# Fitting an antibody Fv to the surface of NEDD8

On one face of NEDD8, a small ubiquitin-like protein, a sheet of strands displays a patch of hydrophobic side chains. A short loop borders the patch, and a tail carrying leucine and arginine runs out from it. This is the surface our antibody Fv covers. The structures and effects described here all come from modelling, so they are plausible but untested.

The target sequence: MLIKVKTLTGKEIEIDIEPTDKVERIKERVEEKEGIPPQQQRLIYSGKQMNDEKTAADYKIQGGSVLHLVLALRGGGGLGR

The starting heavy and light variable domains: VH: QVQLVQSGAEVKKPGSSVKVSCKASGGSLSKSMISWVRQAPGQGLEWMGWIIPTFGATNYAQKFQGRVIITADESSNTAYMELNSLKSEDTAVYYCAKDILDLIPKYNQPTFLALDIWGQGTMVTVSS VL: DIVLTQTPLSLPVSLGDQASISCRSSQSLLGSDGYNNLHWYLQKPGQSPKLLIYKTSKRESGVPDRFSGSGSGTDFTLKISRVEAEDLGVYFCSQFDLDPPLTFGAGTKLELK

Predicted starting complex, target first:
């Protein structure tokens, strides 16, 4: 299914995912398109940050859904992911 | 320099509503998170909710869910907070505050850090 | 919700003293980026809060270097090496990392003896 990831600059990134894909896999798809490491990505859906270990289905994401991306100040701090 | 200028003080009766405006100058509300924070006389700070205008997204503190509406109007560069069904305990100074972003140059994307720019506050007095 | 507990609630000082304010969090504030999401604000009488320190130890632009923040996990400290008259007011700690709600400590009033 096709979804969009929207940044604070209004840039929209279209990615193809499956309902069984974990959020960490969604971040890898964004990296493939934008070069942003998954560890620096904060994905927001329904006003909350998404958990890497949950799936698209856990968040009830459907074709045409819009996820929001806010970057972290730096990628990965080396503690408990 | 971004500045946030809020609408003036209001005196309201219980059961009524108030809508406070927060106009930005010197910069756009786009790419920002705008929070509303209130302070009852002699008390601490209480977060009410935020809006991220670029995302069209809001989130409200549970205490205010169902009574607060936060909006933004891009054409006027103004955010609004409406609080309904006012009670005497809603007497407070209401602040808008903006998260000023550092740009991450490698990706040309801003990031949120902390509430950096605050409006001057709007006193709302609810009395019977 | 994350509860922030500030101590002391009132801190009387003489000008030129060192001052130290504690903020303790009910849970770790360590973010995935390795920064602790604890921020400090000063509110002078009749004024809006002003950001002093963000991400535990980063000074906001224009904040004098006599202000320093430290800590990790659940325990955080704001220090003022030499208190000046302009430093008087109420200090709030706050936590925020995109996930609502944003919460504040009860405040510490820095005042003259």

Binder residues carry the prefix H: for the heavy chain or L: for the light, and residues without a prefix belong to NEDD8. Numbering is sequential along each chain, with no antibody scheme applied. Each step is compared with the baseline, the best design up to that point.

## Step 1: L:P100L

The L:P100L variant has about the same predicted affinity as the baseline. L:Pro100, in CDR-L3, only grazes Gly47, and the leucine only grazes Arg74. A salt bridge between L:Asp97 and Arg42 disappears at no apparent net cost. The leucine finds little to pack against, and the proline stays.

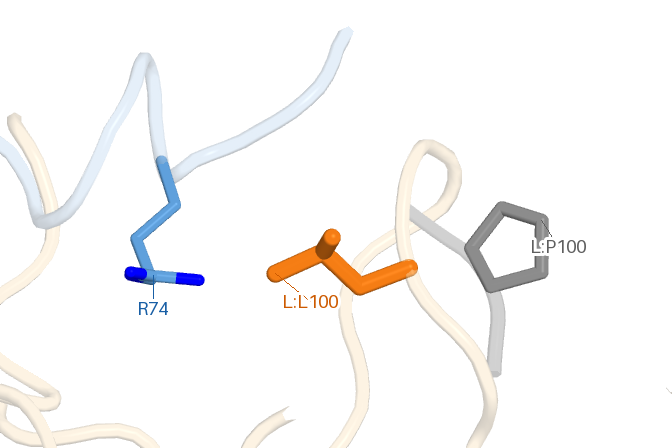
L:P100L near Arg74, with the old binder laid onto the new pose; in the close-ups, old side chains are gray, new ones orange and target residues blue. Only one of the repeated predictions is pictured each time, with dashes for its possible hydrogen bonds; the text follows the consensus of the predictions, so the two can differ.

## Step 2: H:Q109A

The likely effect of H:Q109A is that binding gets weaker. From CDR-H3, H:Gln109 hydrogen bonds to Thr7 and Thr9 and packs against both, as well as Leu71. Alanine keeps only the Leu71 contact. Losing the polar links to the threonines, with nothing to compensate, probably explains the drop. The baseline is unchanged.

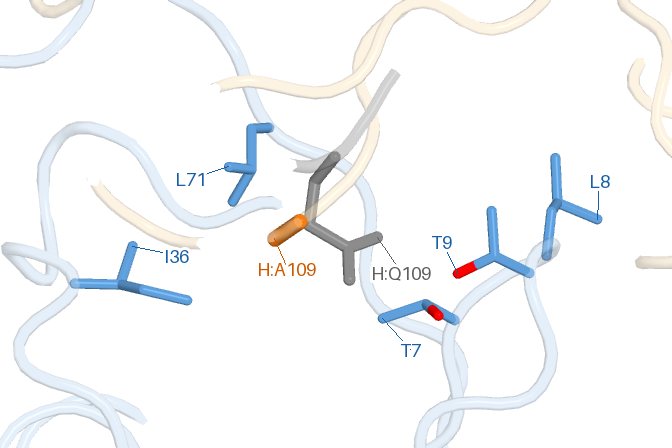
H:Q109A among Thr7, Leu8, Thr9, Ile36 and Leu71.

## Step 3: H:I104F

The modelled effect of H:I104F on binding is strongly negative. H:Ile104, also in CDR-H3, rests on Leu71. Phenylalanine reaches both Leu71 and Leu73, but H:Gln109 loses its hydrogen bond to Thr9. The bulky ring may push the loop out of position, though the contacts hardly account for so large a fall. Isoleucine remains.

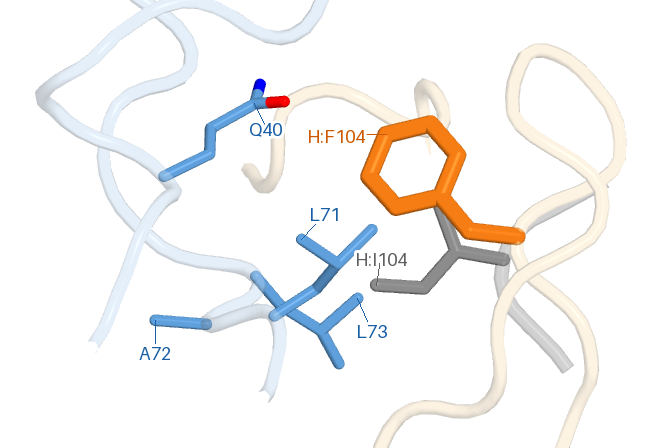
H:I104F with Gln40, Leu71, Ala72 and Leu73.

## Step 4: L:N37S

In silico, L:N37S should raise affinity for the target. L:Asn37 in CDR-L1 has no lasting contact with NEDD8, whereas the serine hydrogen bonds to Arg74. L:Asp97 also changes partners, giving up its Arg42 salt bridge to pack against Ala72 and Leu73 and bond to the Leu73 backbone. The smaller polar side chain seems to let the tail settle against the light chain. This becomes the baseline.

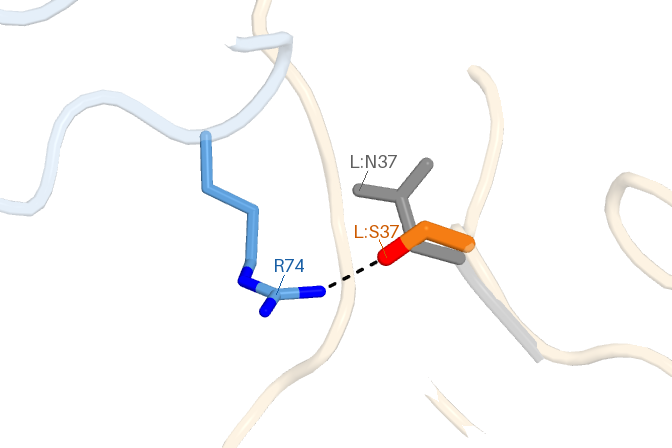
L:N37S and Arg74, with the old binder laid onto the new pose.

## Step 5: L:F96Q

Here's the deal with L:F96Q: it is expected to bind about as well as the baseline. Phenylalanine and glutamine both just brush Arg74 from this CDR-L3 position, and L:Asp33 loses its packing against Leu73. With so little direct contact, the change from aromatic to polar apparently matters little. It is not carried forward.

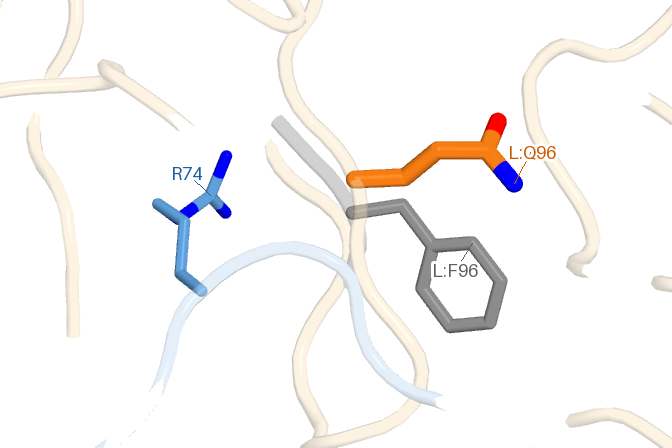
L:F96Q beside Arg74.

## Step 6: H:N59D

I'd call H:N59D neutral for predicted binding. In the current baseline, H:Asn59 of CDR-H2 makes only glancing contact with Gln49, and aspartate does the same. The added negative charge picks up no salt bridge, so it seems to have nothing to offer. Asparagine stays.

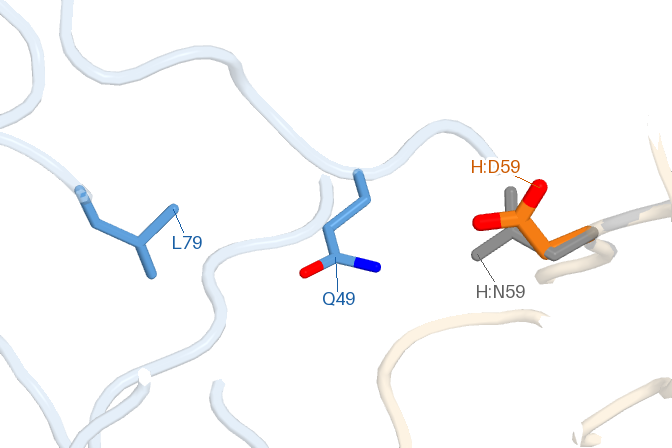
H:N59D with Gln49 and Leu79.

## Step 7: L:S32N/L:D99E

The L:S32N/L:D99E variant has lower predicted affinity than the baseline. L:Ser32 in CDR-L1 hydrogen bonds to Gln40 and twice to the Leu73 backbone. Asparagine keeps the backbone-to-backbone bond with Leu73 but merely packs against Gln40. In CDR-L3, glutamate preserves the salt bridge that L:Asp99 makes with Arg42, while trading a hydrogen bond to Gln49 for contact with Gly76.

H:Phe112 also comes off Val70, and L:Asp33 off Leu73. The longer side chains may fit the polar partners less well, but their individual effects cannot be separated. Neither is kept.

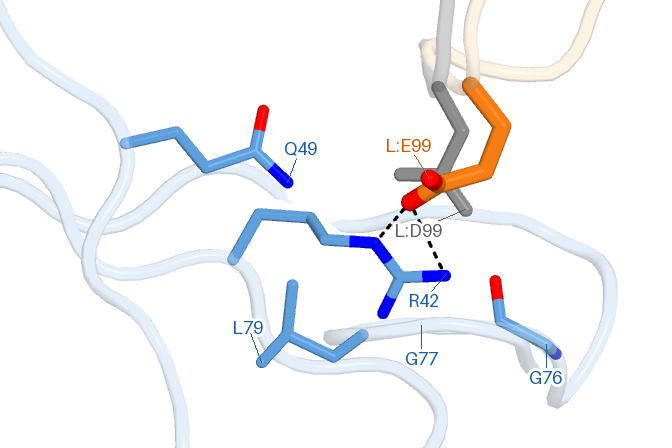
L:D99E with Arg42, Gln49, Gly76, Gly77 and Leu79.

## Step 8: L:D33M

With L:D33M, binding likely gets neither stronger nor weaker. L:Asp33 in CDR-L1 lies against Leu73, while methionine leaves it and only skims Gln40. Nearby L:Tyr35 picks up the Leu73 contact, which may be why the exchange comes out even. The baseline holds.

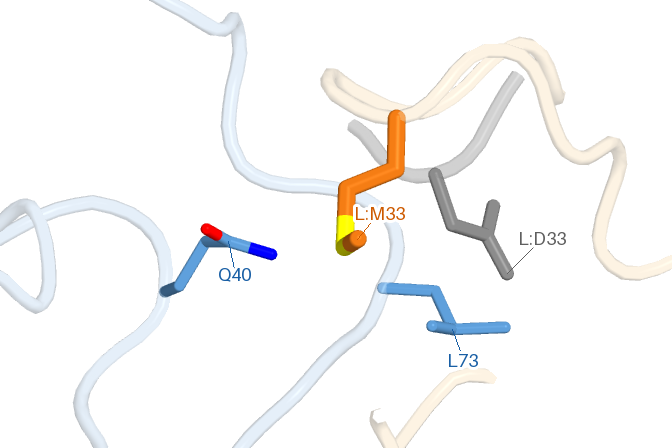
L:D33M with Gln40 and Leu73.

## Step 9: L:L98F

The computed effect of L:L98F on binding is positive. Both residues pack against Arg42 and Val70 from CDR-L3, and H:Leu101 gains a contact with Leu8. Since the partners at L:98 are unchanged, the benefit may lie in the fit: a flat ring can cover valine while lying along an arginine side chain. L:Phe98 joins L:Ser37 in the baseline.

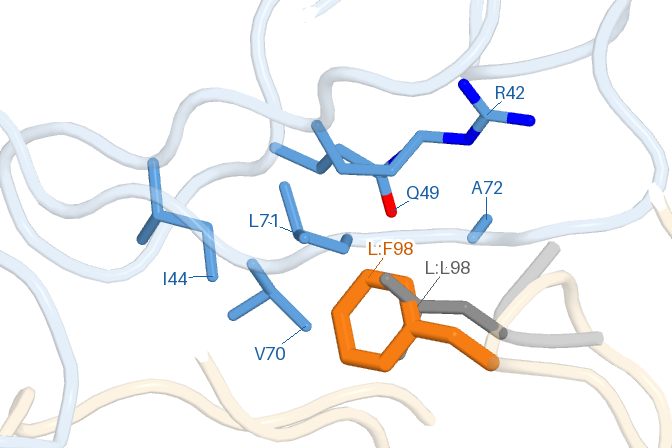
L:L98F with Arg42, Ile44, Gln49, Val70, Leu71 and Ala72.

## Step 10: H:Q109A/H:P110V

In silico, H:Q109A/H:P110V should raise affinity. Alanine again gives up the glutamine's hydrogen bonds to Thr7 and Thr9, though it packs against Thr7 and Leu71. H:Pro110 touches Leu8 and Thr9; valine keeps Leu8 and adds a backbone-to-backbone hydrogen bond with Leu71. Unlike proline, valine has a backbone NH to donate.

The neighbours adjust too. H:Tyr107 and H:Asn108 gain backbone hydrogen bonds to Lys11 and Thr7, respectively. H:Phe55 moves from Thr7 to Ile44, while H:Ala57 loses Ile44 and H:Leu101 loses Leu8.

H:Q109A alone is predicted to be unfavorable on an earlier baseline, so context appears to matter: the modelled gain may come from CDR-H3 relying more on its backbone for contact. H:P110V is not tested alone, so the credit belongs to the combination. Both replacements enter the baseline.

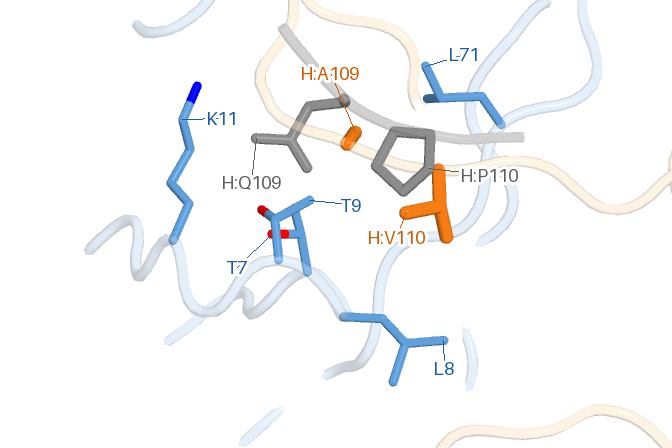
H:Q109A/H:P110V with Thr7, Leu8, Thr9, Lys11 and Leu71.

## Step 11: L:L29E/L:F98S

The deal with L:L29E/L:F98S is that it is predicted to bind less well. L:Leu29 in CDR-L1 scarcely reaches Arg74, and glutamate forms a salt bridge there, but L:Asp97 loses its own bridge to that arginine. Serine at L:98 abandons Arg42 and Val70, instead touching Ala72 and bonding to the Leu71 backbone.

H:Thr111 loses its bond to that backbone and gains packing on Leu73, while L:Asp97 picks up Ala72 and the Leu73 backbone. The new polar contacts thus largely replace existing ones, and plausibly fail to repay the lost aromatic packing. Neither replacement is isolated, and both are dropped.

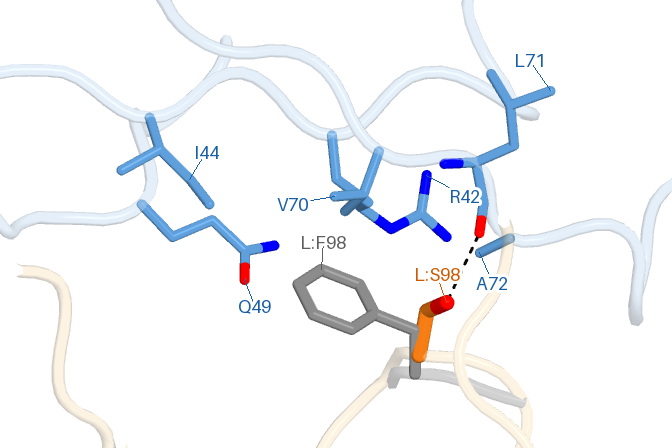
L:F98S with Arg42, Ile44, Gln49, Val70, Leu71 and Ala72.

## Step 12: H:F55Y/H:Y107M

I'd call H:F55Y/H:Y107M a heavy loser for predicted binding. H:Phe55 in CDR-H2 covers Leu8, Ile44, His68 and Val70, and tyrosine loses Val70. In CDR-H3, methionine retains H:Tyr107's packing on Ile36 and Leu71 but loses Gly35 and the backbone bond to Lys11. H:Ala109 also leaves Thr7, although H:Ala57 regains Ile44.

A hydroxyl may sit poorly in the hydrophobic patch, and methionine may brace the loop less well than a ring. Either or both could be responsible, and the baseline stands.

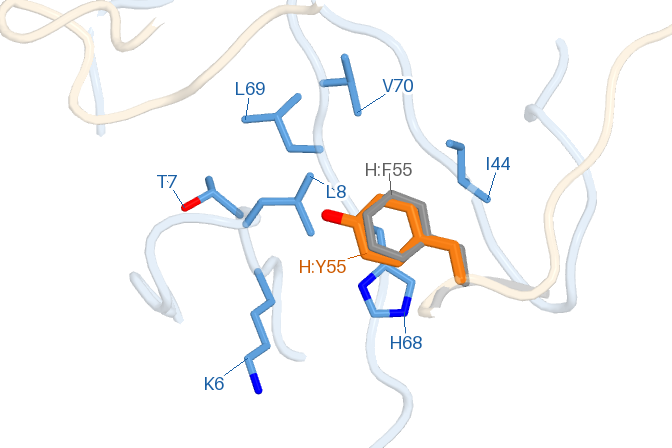
H:F55Y with Lys6, Thr7, Leu8, Ile44, His68, Leu69 and Val70.

## Step 13: H:L103K/L:G31F

The H:L103K/L:G31F variant has lower computed affinity than the baseline. H:Leu103 in CDR-H3 just grazes Thr9, and lysine makes no stable contact. In CDR-L1, phenylalanine packs against Leu73 and Arg74, which L:Gly31 hardly reaches, while L:Asp33 loses Leu73. Replacing glycine could strain or crowd the loop, but this pair alone cannot establish the cause. It is set aside.

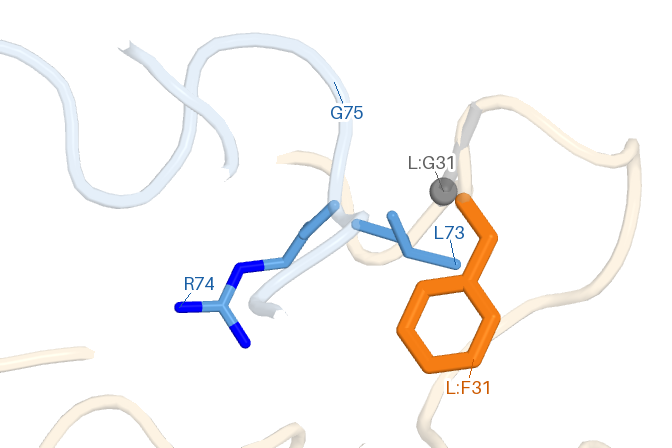
L:G31F with Leu73, Arg74 and Gly75.

## Step 14: H:N108D

The likely effect of H:N108D is that binding stays as it is. Asparagine and aspartate at this CDR-H3 position both bond through their backbone to Thr7 and Thr9, make a further hydrogen bond to Thr9 and pack against Lys11. No salt bridge forms with the lysine, so the new charge seems to add little. Asparagine is retained.

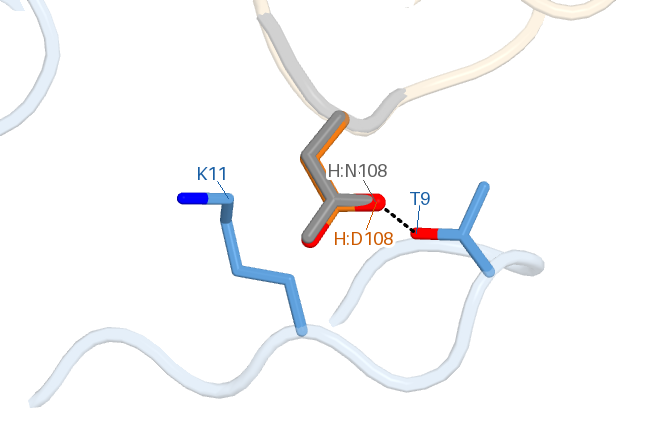
H:N108D with Thr9 and Lys11.

## Step 15: H:L103K

The predicted effect of H:L103K alone is neutral. As before, only a faint contact with Thr9 goes away. This points to L:G31F as the likelier source of the loss in step 13, despite the packing it added. The baseline keeps its leucine.

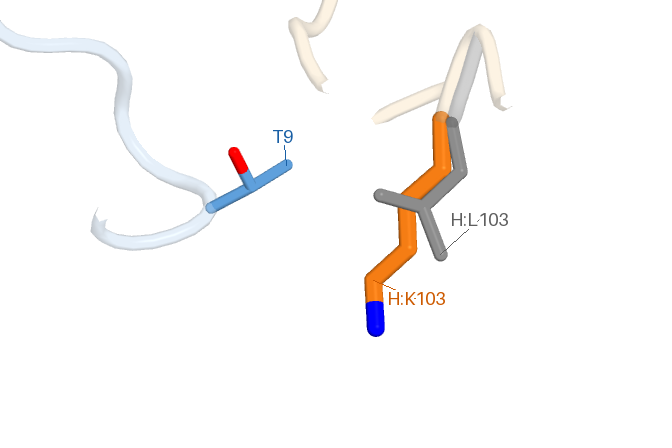
H:L103K near Thr9.

## Step 16: H:F55M/H:N108D

In silico, H:F55M/H:N108D should not alter affinity appreciably. Methionine keeps Leu8, His68 and Val70 but misses Ile44, and H:Asp108 again reproduces the asparagine's contacts. Because H:N108D is neutral by itself, methionine appears tolerated, suggesting that H:55 needs hydrophobic bulk more than a ring. The pair is not adopted.

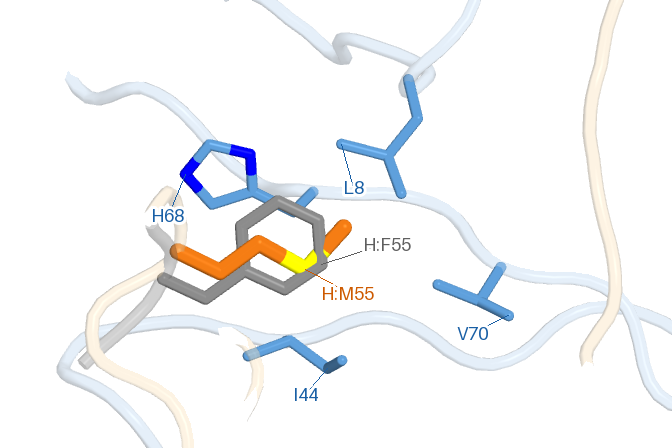
H:F55M with Leu8, Ile44, His68 and Val70.

## Step 17: H:I52F

As for H:I52F, the deal is that it is expected to bind worse. H:Ile52 in CDR-H2 lightly brushes Ile44. Phenylalanine packs against Leu8, while H:Lys31 of CDR-H1 loses its contact there. Leu8 is already well surrounded, so the ring may only crowd its neighbours. Isoleucine stays.

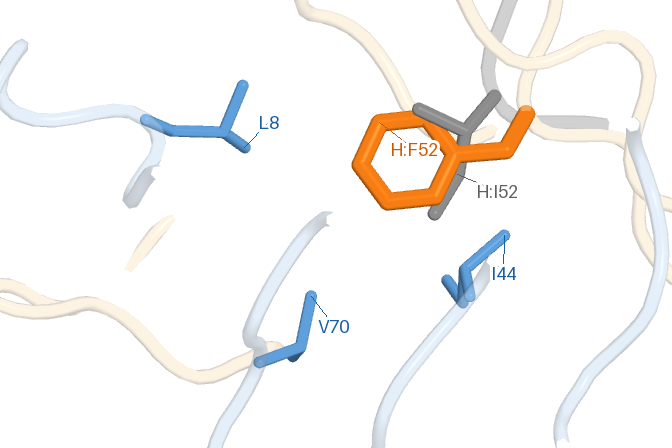
H:I52F with Leu8, Ile44 and Val70.

## Step 18: H:F55E/L:D97V

I'd call H:F55E/L:D97V a major loser for predicted binding. The variant cannot be placed reliably on NEDD8, so its contacts are unknown. In the baseline, H:Phe55 covers the hydrophobic patch, while L:Asp97 packs against Arg74, bonds to its backbone and forms a salt bridge with it. Putting a charge at the greasy site and removing one from the charged site could each do harm. Neither replacement is kept.

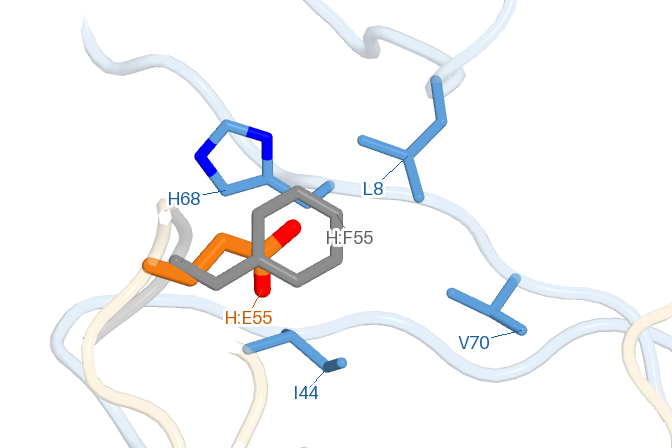
H:F55E with Leu8, Ile44, His68 and Val70, with the variant laid onto the earlier design's pose.

## The resulting design

The best design is the baseline from step 10, carrying L:N37S/L:L98F/H:Q109A/H:P110V. Its predicted binding is far better than that of the starting Fv, and its interface is modelled with confidence.

Its sequence: VH: QVQLVQSGAEVKKPGSSVKVSCKASGGSLSKSMISWVRQAPGQGLEWMGWIIPTFGATNYAQKFQGRVIITADESSNTAYMELNSLKSEDTAVYYCAKDILDLIPKYNAVTFLALDIWGQGTMVTVSS VL: DIVLTQTPLSLPVSLGDQASISCRSSQSLLGSDGYNSLHWYLQKPGQSPKLLIYKTSKRESGVPDRFSGSGSGTDFTLKISRVEAEDLGVYFCSQFDFDPPLTFGAGTKLELK

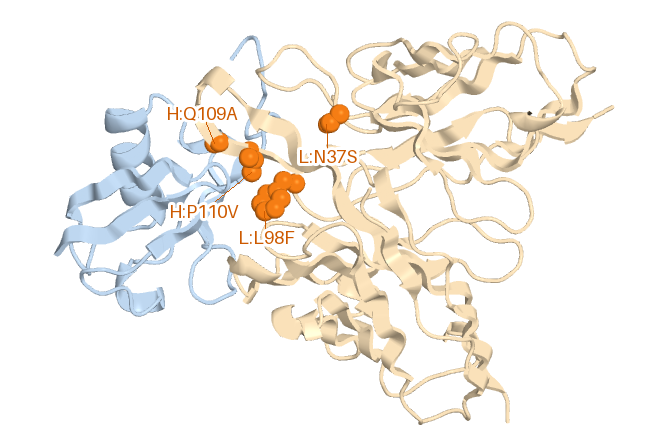
The whole final complex, with NEDD8 in pale blue, the binder in pale orange and the side chains that differ from the start as orange spheres.

## What NEDD8 wants from a binder

The predictions favor hydrophobic cover for Leu8, Ile44, His68 and Val70. Phenylalanine at H:55 spans all four, with methionine a tolerated substitute. H:Phe112 adds cover on Leu8 and Val70, and phenylalanine is preferred to leucine at L:98, against Val70 and Arg42.

Along Thr7, Thr9, Lys11 and Leu71, they favor a CDR-H3 that offers backbone hydrogen bonds, with alanine and valine together at H:109 and H:110. Asparagine or aspartate serves at H:108, while H:Tyr107 and H:Ile104 supply packing beside Ile36 and the tail leucines.

The tail and nearby charges appear to want compact polar partners: L:Ser37 and L:Asp97 for Arg74, L:Ser32 for Gln40 and the Leu73 backbone, and L:Asp99 for Arg42.

The models argue against phenylalanine at H:104, H:52 and probably L:31, even though it adds contacts, and against H:Q109A by itself. Polar or charged residues at H:55 and L:98, and the loss of the acid at L:97, also look risky, though each is seen only alongside another replacement.